# Shaping an antibody against a universal stress protein

A tryptophan on a strand marks this site, alongside helices and loops that mix hydrophobic and charged side chains. The target is a nucleotide-binding universal stress protein of the UspA family, from Actinomycetota. All structures and binding effects here are computed predictions, with no experimental measurement behind them.

Target sequence: MNEQEHPGPIVVGIDGSVRSVEALRWAADMARLTGAEVHAVTAWEVPVTIMLVPSYTEADYAREARAVLDRAVAEVQESAADVKIEKHLVQQRPALVLGERAENAQMLVLGSHGRGDLPGMHLGSTASYCVHHAPCPVVVVRGRPA

Starting antibody Fv: VH: EVKLEESGGGLVQPGGSMKLSCAASGFPFSDASMDWVRQSPEKGLEWVAEISPKQFGNAIHYAESVKGRFTVSRDDSKSSVYLQMNSLRAEDTGIYYCSGIKFYYWGQGTLVTVSA VL: QVVLTQSPGIMSASPGEKVTITCSASSSVSEMYWFQQKPGTSPKLWIYSTSKLASGVPARFRGSGSGTSYSLTISRMEAEDAATYYCQQRESEEPTFGGGTKLEIK

The predicted pose of the binder on its target:
């Protein structure tokens, strides 16, 4: 297929970890080469245990999630002013959101580990799921890519 | 019953360092954002730093007035949050509060005095 | 940074008087939060999401406003309402507080 005429976005999962910001930076560099947009995606949920605090709402959690996404994008955008980075904030589990977005993506870019992964794993649970199931190429960015 | 207990405050000379601790109990600590807020007669209440829940990668944000000098951290296994303060200035003097779940819970505060 | 300006800085009210404390934001925010603090104690959340009373807050308290103009109202002042009140926004990148309004009982 001639992907130049209809290249999908590069989708990047952002959870606030150092690895996810590194993945975003890598994706921005690749977007420059391919002419693609970058979609920086943060998935978030309100834990049931927190929903019982009356003054704490989905809006409060959404603002926290937005702050994480905004900071990650701002950090990368300083060195990538020529790349269009769209921010996407979605209330849903990460693997489901990323799987959905991957259907129309040129590629999906993830850090090798997220905050919830066990020590000693070679590949985090979200990254492992996406590598096995995503309908597009998946790039896993390790902490110091060459 | 929720409890937040700050410790580590005291008298320190300008340019010095100090580490504050906050021990928490009675709520799901790893699911909560934790903040440091300070209070002085001159500036009133002033937000200092935030460390986000585990879900958001424990992302950290600082007030511009302390960026580069202060470091916040958390240890979810001890239900504790910390504030390392370096290069202290007179204007850092105040009562430092640990706050949880978006300012819903507050500790009693610990006094930090920066004076020659 | 969103600057919150409270007015007045200090005021007195007799029991039964209506009290209004204002909070003006330097740019538009969608919600305002209010804290009560008595001497020697930590702040307590008093009003959240502009108009909702925190647990245990008497019904004589009301929060209102939108955009850049918000207020806390006490329909009938009681002695226990004497305290310092702070407004807070938490929508922008840095949460900020107003300078406080010290409310005294006459």
């Amino acid at each position: 297929m001639n992907e130049q005429e209809h290249p999908g976005p590069i989708v990047v999962g952002i959870d606030g970890s150092v690895r996810s910001v590194e993945a975003l930076r890598w994706a921005a560099d690749m977007a420059r080469l391919t002419g693609a947009e970058v979609h920086a995606v943060t998935a978030w949920e309100v834990p049931v245990t927190i929903m019982l605090v009356p003054s704490y709402t989905e809006a409060d959690y959404a603002r926290e999630a937005r702050a994480v996404l905004d900071r990650a994008v701002a950090e990368v955008q300083e060195s990538a002013a020529d790349v269009k980075i769209e921010k996407h904030l979605v209330q849903q589990r990460p693997a489901l959101v990323l799987g959905e977005r991957a259907e129309n993506a040129q590629m999906l870019v993830l850090g090798s580990h997220g905050r919830g992964d066990l020590p000693g794993m070679h590949l985090g649970s979200t990254a492992s799921y996406c590598v096995h199931h995503a309908p597009c190429p998946v790039v896993v960015v390790r902490g110091r890519p060459a | 019953e929720v409890k937040l207990e700050e410790s580590g405050g005291g008298l320190v000379q300008p340019g010095g360092s100090m580490k504050l601790s906050c021990a928490a109990s009675g709520f799901p600590f790893s699911d909560a954002s934790m903040d440091w807020v300070r209070q002085s007669p001159e500036k009133g209440l002033e937000w200092v730093a935030e460390i986000s829940p585990k879900q958001f990668g424990n992302a950290i944000h600082y007030a511009e007035s302390v960026k580069g000098r202060f470091t916040v951290s958390r240890d979810d296994s001890k239900s504790s949050v910390y504030l390392q303060m370096n290069s202290l200035r007179a204007e850092d003097t105040g009562i430092y509060y640990c706050s949880g779940i978006k300012f819903y819970y507050w500790g009693q505060g610990t006094l930090v005095t920066v004076s020659a | 940074q969103v600057v919150l300006t409270q007015s007045p800085g200090i005021m007195s009210a007799s029991p039964g008087e209506k009290v209004t404390i204002t909070c003006s934001a330097s740019s538009s925010v969608s919600e305002m939060y209010w804290f009560q603090q008595k001497p020697g104690t930590s702040p307590k959340l008093w009003i959240y999401s502009t108009s909702k009373l925190a647990s245990g807050v008497p019904a004589r308290f009301r929060g209102s406003g939108s955009g850049t103009s918000y207020s806390l109202t006490i329909s009938r002042m009681e002695a226990e309402d004497a305290a310092t009140y702070y407004c807070q926004q938490r929508e922008s990148e840095e949460p900020t507080f107003g300078g406080g309004t010290k409310l005294e009982i006459k």

Residues are numbered sequentially along each chain shown. Those labelled heavy or light belong to the antibody.

## Heavy CDR-H2 and the loop around target Gly16

The first design changes heavy Gly57 to Asn and is predicted to bind more tightly. The glycine backbone hydrogen-bonds to target Arg115, whereas asparagine rests against target Gly16 and hydrogen-bonds to its backbone. A small amide plausibly suits the exposed peptide groups of this loop. This design becomes the current lead.

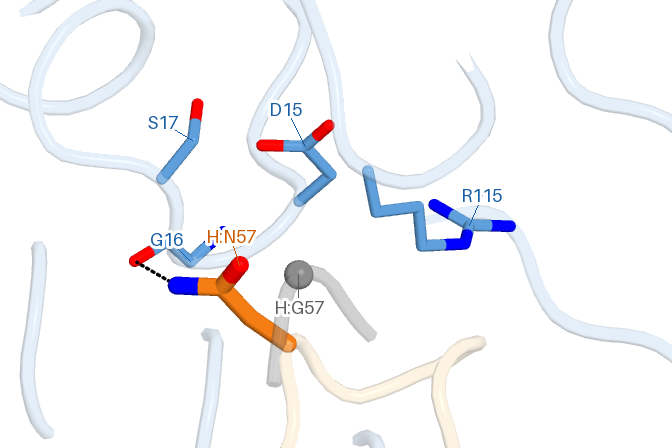
Heavy Gly57 to Asn near target Asp15, Gly16, Ser17 and Arg115, with the old residue in gray, the new in orange and the target in blue. In every panel, a dashed line is a polar contact in that particular model; the text counts only contacts that most of the models share.

## The charged helix

Changing heavy Asp31 to Glu in CDR-H1 together with light Arg90 to Asp in CDR-L3 gives a design that is superior by the score. Heavy Glu31 keeps the contact with target Pro47 and the backbone hydrogen bond to target Tyr61, but lets go of target Thr49 and Ile50. Light position 90 trades a hydrogen bond to the backbone of target Ser55 for a salt bridge and a backbone hydrogen bond with target Arg63.

The new charge pair is an attractive explanation, but the pose also shifts, and this comparison cannot credit either change alone. Both are carried forward.

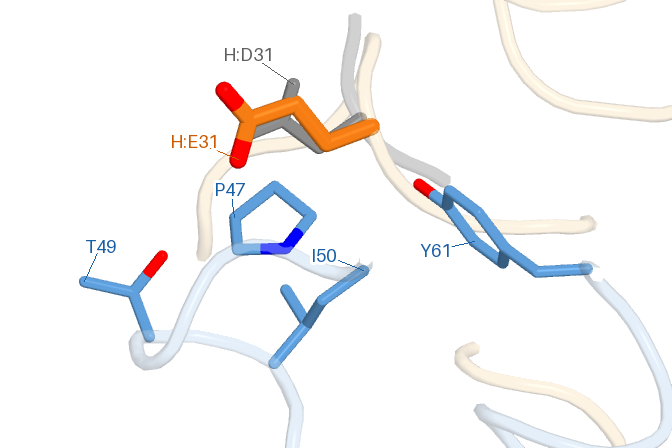
Heavy Asp31 to Glu beside target Pro47, Thr49, Ile50 and Tyr61.

With heavy Ser33 to Thr and heavy Glu50 to Arg, predicted binding is far weaker. In the current lead, heavy Ser33 hydrogen-bonds to target Asp60, while heavy Glu50 lies near the like charges of target Asp60 and Glu64. Reversing that charge looks sensible on paper, yet the antibody can no longer be placed reliably, leaving no contacts to show which change is responsible. Neither is kept.

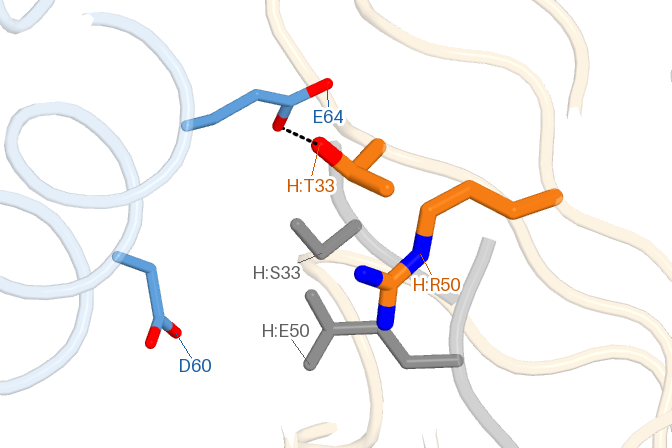
Heavy Ser33 to Thr and heavy Glu50 to Arg, with target Asp60 and Glu64.

## Heavy CDR-H3 and the loop around target Val53

Heavy Ile101 to Val leaves the design about level by the score. Both side chains lie against target Ile50, so the extra carbon of isoleucine appears to matter little. The current lead keeps isoleucine.

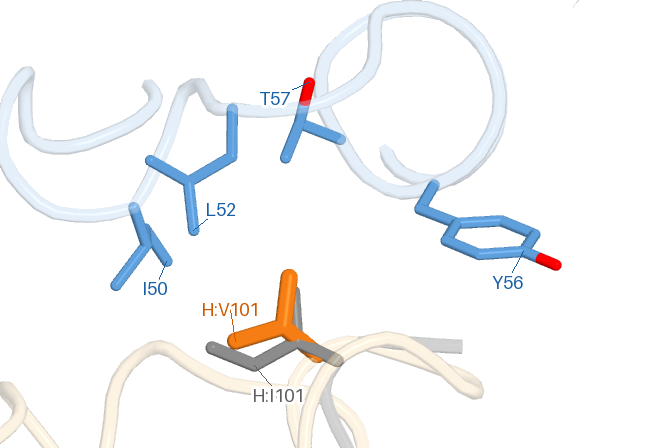
Heavy Ile101 to Val among target Ile50, Leu52, Tyr56 and Thr57.

The design carrying heavy Tyr104 to Asn is predicted to bind more tightly. Tyrosine leans on target Leu52 and Val53. Asparagine retains the valine contact and hydrogen-bonds to both the backbone and side chain of target Ser55, while light Tyr48 gains contact with target Pro54 and Ser55. A few contacts elsewhere disappear, but the polar fit to this loop seems to outweigh them. The change joins the current lead.

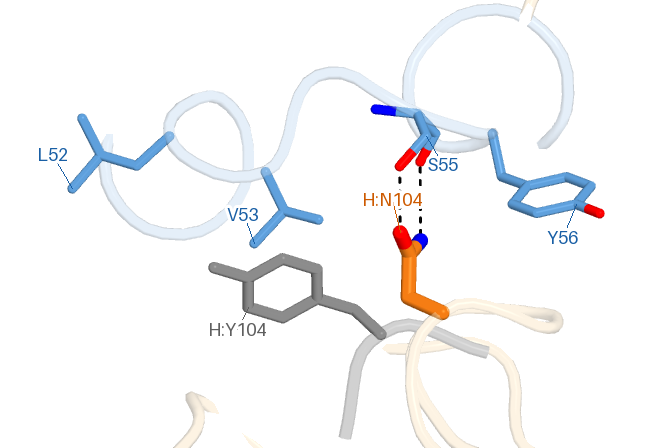
Heavy Tyr104 to Asn with target Leu52, Val53, Ser55 and Tyr56.

## Across CDR-L3, CDR-H1 and CDR-H3

Light Pro95 to Ile, in CDR-L3, is inferior by the score. Neither residue touches the target consistently, and heavy Lys102 even gains a salt bridge to target Asp60, so the contacts do not explain the decline. Proline restricts backbone motion and may help shape the loop. It stays.

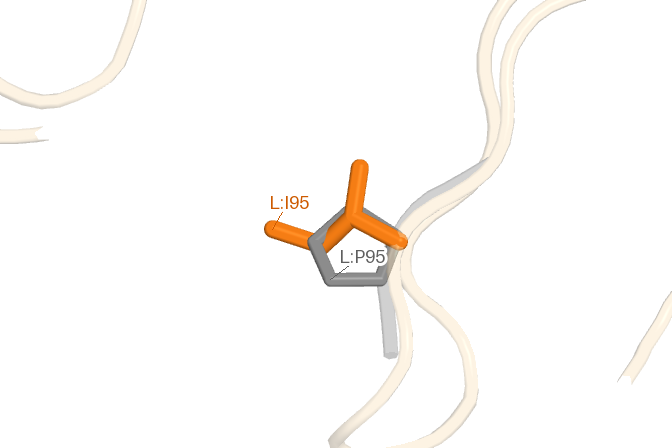
Light Pro95 to Ile, with the earlier antibody overlaid on the new pose and no target residue near enough to draw.

Weaker binding is predicted for heavy Glu31 to Gly. In the current lead, the glutamate touches target Pro47 and Ile50, hydrogen-bonds to target Thr49 and bonds through its backbone to target Tyr61. Glycine merely grazes target Glu64, and the pose moves, costing heavy Asn104 a hydrogen bond to target Ser55. The glutamate probably helps seat CDR-H1, and it is retained.

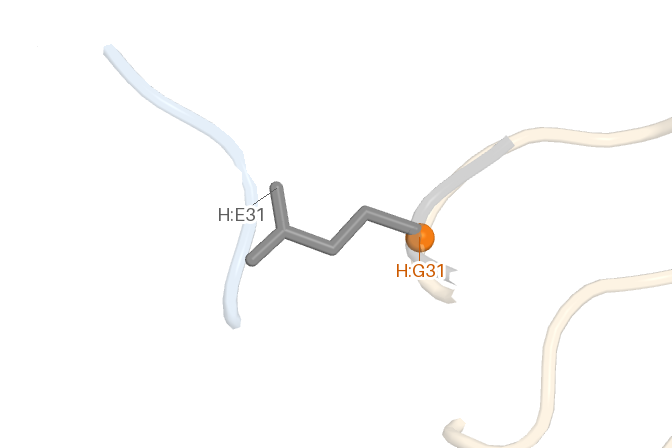
Heavy Glu31 to Gly, with the earlier antibody overlaid on the new pose and no target residue within drawing range.

Changing heavy Ile101 to Phe makes essentially no difference to predicted binding. Isoleucine now contacts target Ile50 and Val53, while the ring contacts target Val53 and Tyr56. Taken with the valine result, this suggests a position that accepts hydrophobic side chains of several sizes. The current lead is unchanged.

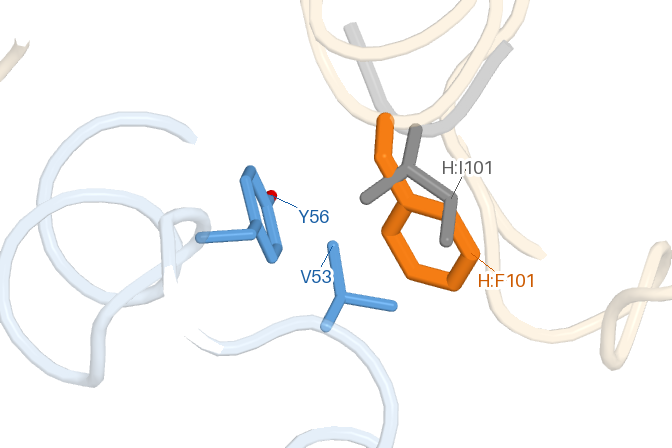
Heavy Ile101 to Phe near target Val53 and Tyr56, with the earlier antibody overlaid on the new pose.

Reverting light Asp90 to Arg produces a design that is inferior by the score. Aspartate pairs with target Arg63 and touches target Tyr56. Arginine finds a salt bridge of its own, to target Asp60, but presses its positive charge against target Arg63. This design isolates one of the earlier paired changes and supports keeping aspartate, most likely for its complementary charge.

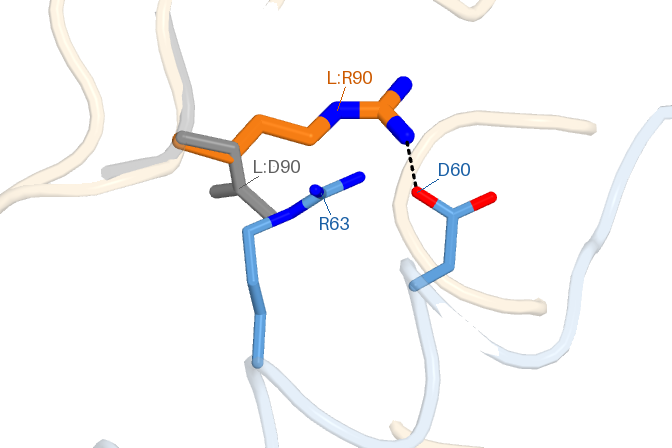
Light Asp90 to Arg near target Asp60 and Arg63, with the earlier antibody overlaid on the new pose.

## Aromatic side chains in CDR-H2 and CDR-H3

Combining heavy Asn57 to Phe with heavy Tyr105 to Leu is predicted to weaken binding greatly. In the current lead, these residues only brush the target, at its Arg115 and Val53 respectively. The new design yields no dependable pose, and such faint original contacts neither explain the drop nor assign it to one change. Both changes are discarded.

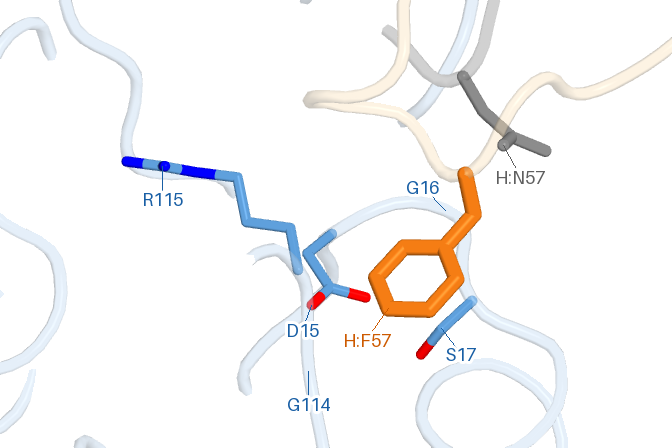
Heavy Asn57 to Phe with target Asp15, Gly16, Ser17, Gly114 and Arg115.

Heavy Phe56 to Leu, made alongside heavy Phe103 to Ala, is inferior by the score. Heavy Phe56 lies across target Tyr61, Glu64 and Ala65, and heavy Phe103 meets target Tyr56. Afterwards the antibody sits differently, with the leucine against target Arg71 and the alanine scarcely reaching target Arg63. One or both rings may hold the orientation, and the current lead keeps both.

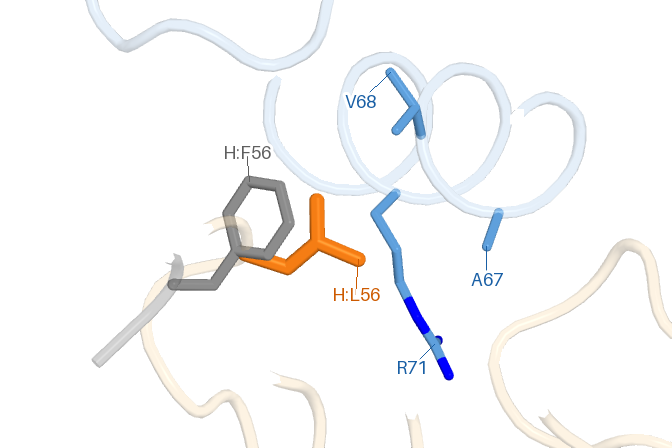
Heavy Phe56 to Leu near target Ala67, Val68 and Arg71, with the earlier antibody overlaid on the new pose.

The design with heavy Tyr105 to Pro is predicted to bind far more weakly. A glancing contact with target Val53 disappears, which seems too little to account for the result. Both designs that replace this tyrosine fare very poorly, so it may support the base of CDR-H3, although proline could also distort the backbone. Tyrosine remains.

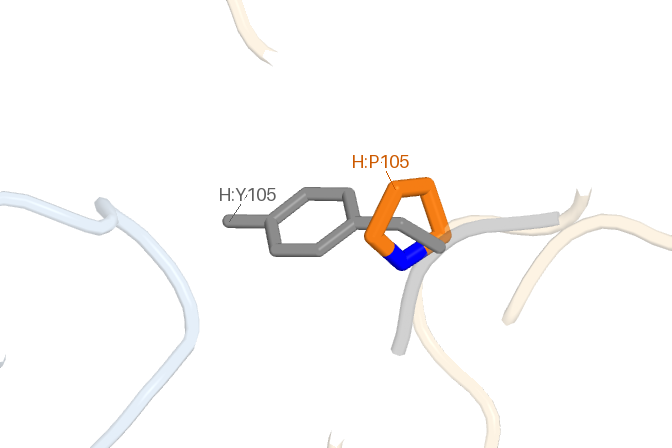
Heavy Tyr105 to Pro, with the earlier antibody overlaid on the new pose and no target residue close enough to show.

## Heavy CDR-H1 and the target's tyrosines

For heavy Ala32 to Phe, the prediction is tighter binding. Alanine only just reaches target Ile50, whereas phenylalanine nestles among target Pro47, Thr49, Ile50, Tyr56 and Tyr61. The ring appears to fill a largely hydrophobic hollow, outweighing a lost contact between heavy Gln55 and target Tyr61. The change enters the current lead.

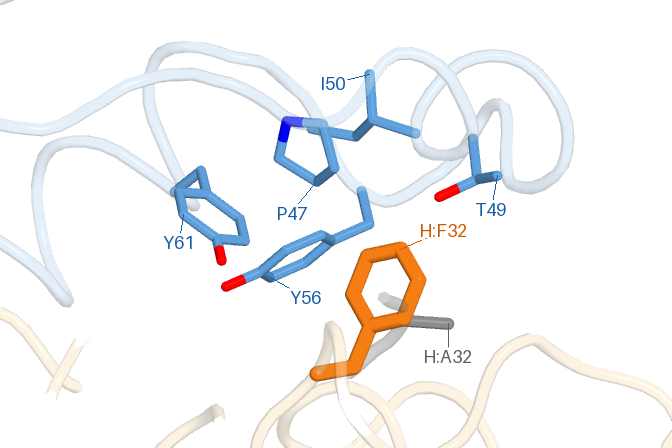
Heavy Ala32 to Phe among target Pro47, Thr49, Ile50, Tyr56 and Tyr61.

Next door, heavy Ser33 to Phe is inferior by the score. Serine now hydrogen-bonds to target Glu64, while the ring spreads over target Tyr56, Asp60, Tyr61 and Glu64. Some neighbours gain contacts, but target Tyr61 loses its packing with heavy Phe32 and its hydrogen bond with heavy Gln55, and heavy Glu50 loses a salt bridge to target Arg71. Covering acidic groups with a nonpolar ring and disturbing adjacent residues probably costs more than the added packing returns. Serine is kept.

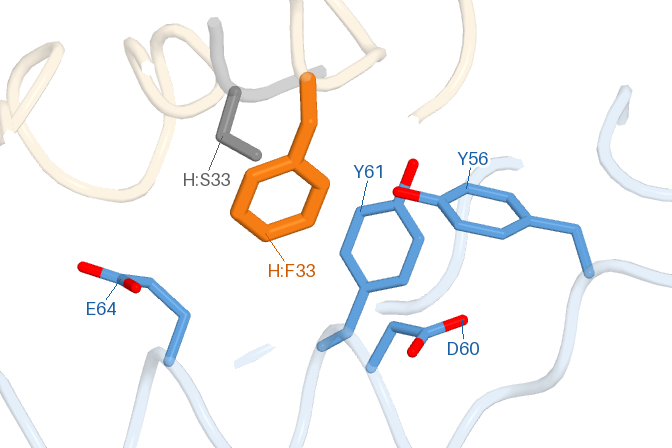
Heavy Ser33 to Phe with target Tyr56, Asp60, Tyr61 and Glu64.

## The whole interface

The best design carries heavy Asp31 to Glu, Ala32 to Phe, Gly57 to Asn and Tyr104 to Asn, plus light Arg90 to Asp. It is far superior to the start by the score, and its interface is predicted with confidence.

Final antibody Fv: VH: EVKLEESGGGLVQPGGSMKLSCAASGFPFSEFSMDWVRQSPEKGLEWVAEISPKQFNNAIHYAESVKGRFTVSRDDSKSSVYLQMNSLRAEDTGIYYCSGIKFNYWGQGTLVTVSA VL: QVVLTQSPGIMSASPGEKVTITCSASSSVSEMYWFQQKPGTSPKLWIYSTSKLASGVPARFRGSGSGTSYSLTISRMEAEDAATYYCQQDESEEPTFGGGTKLEIK

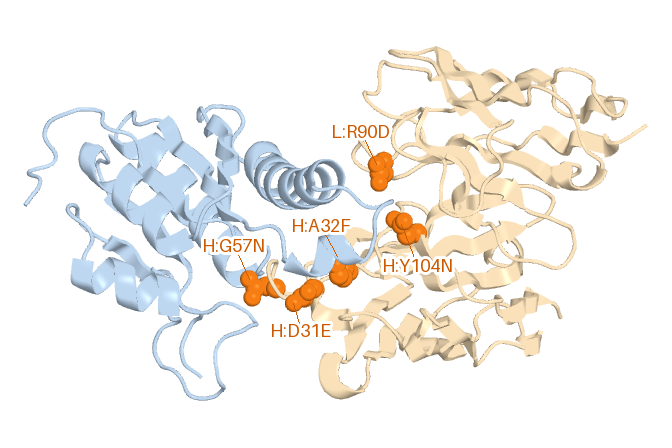
The final complex, with the target in pale blue, the antibody in pale orange and the side chains that differ from the start as orange spheres.

Against this target, the predictions favor aromatic packing around its Tyr61. Heavy Phe32 reaches toward target Pro47, Ile50 and Tyr56, and heavy Phe56 toward target Trp44, Ala65 and Val68. Heavy position 101 accepts isoleucine, valine or phenylalanine about equally.

Around that core, they favor polar side chains with specific partners: heavy Glu31 with target Thr49, a small heavy Ser33 with target Glu64, heavy Asn57 with the loop at target Asp15, heavy Asn104 with target Ser55, and an acidic light Asp90 with target Arg63.

They disfavor glycine at heavy 31, a bulky ring at heavy 33, arginine at light 90, and the tested replacements of light Pro95 and heavy Tyr105, which seem to matter despite little target contact. Heavy Thr33 with Arg50, heavy Phe57 with Leu105, and heavy Leu56 with Ala103 are also disfavored, though each is judged only as a pair.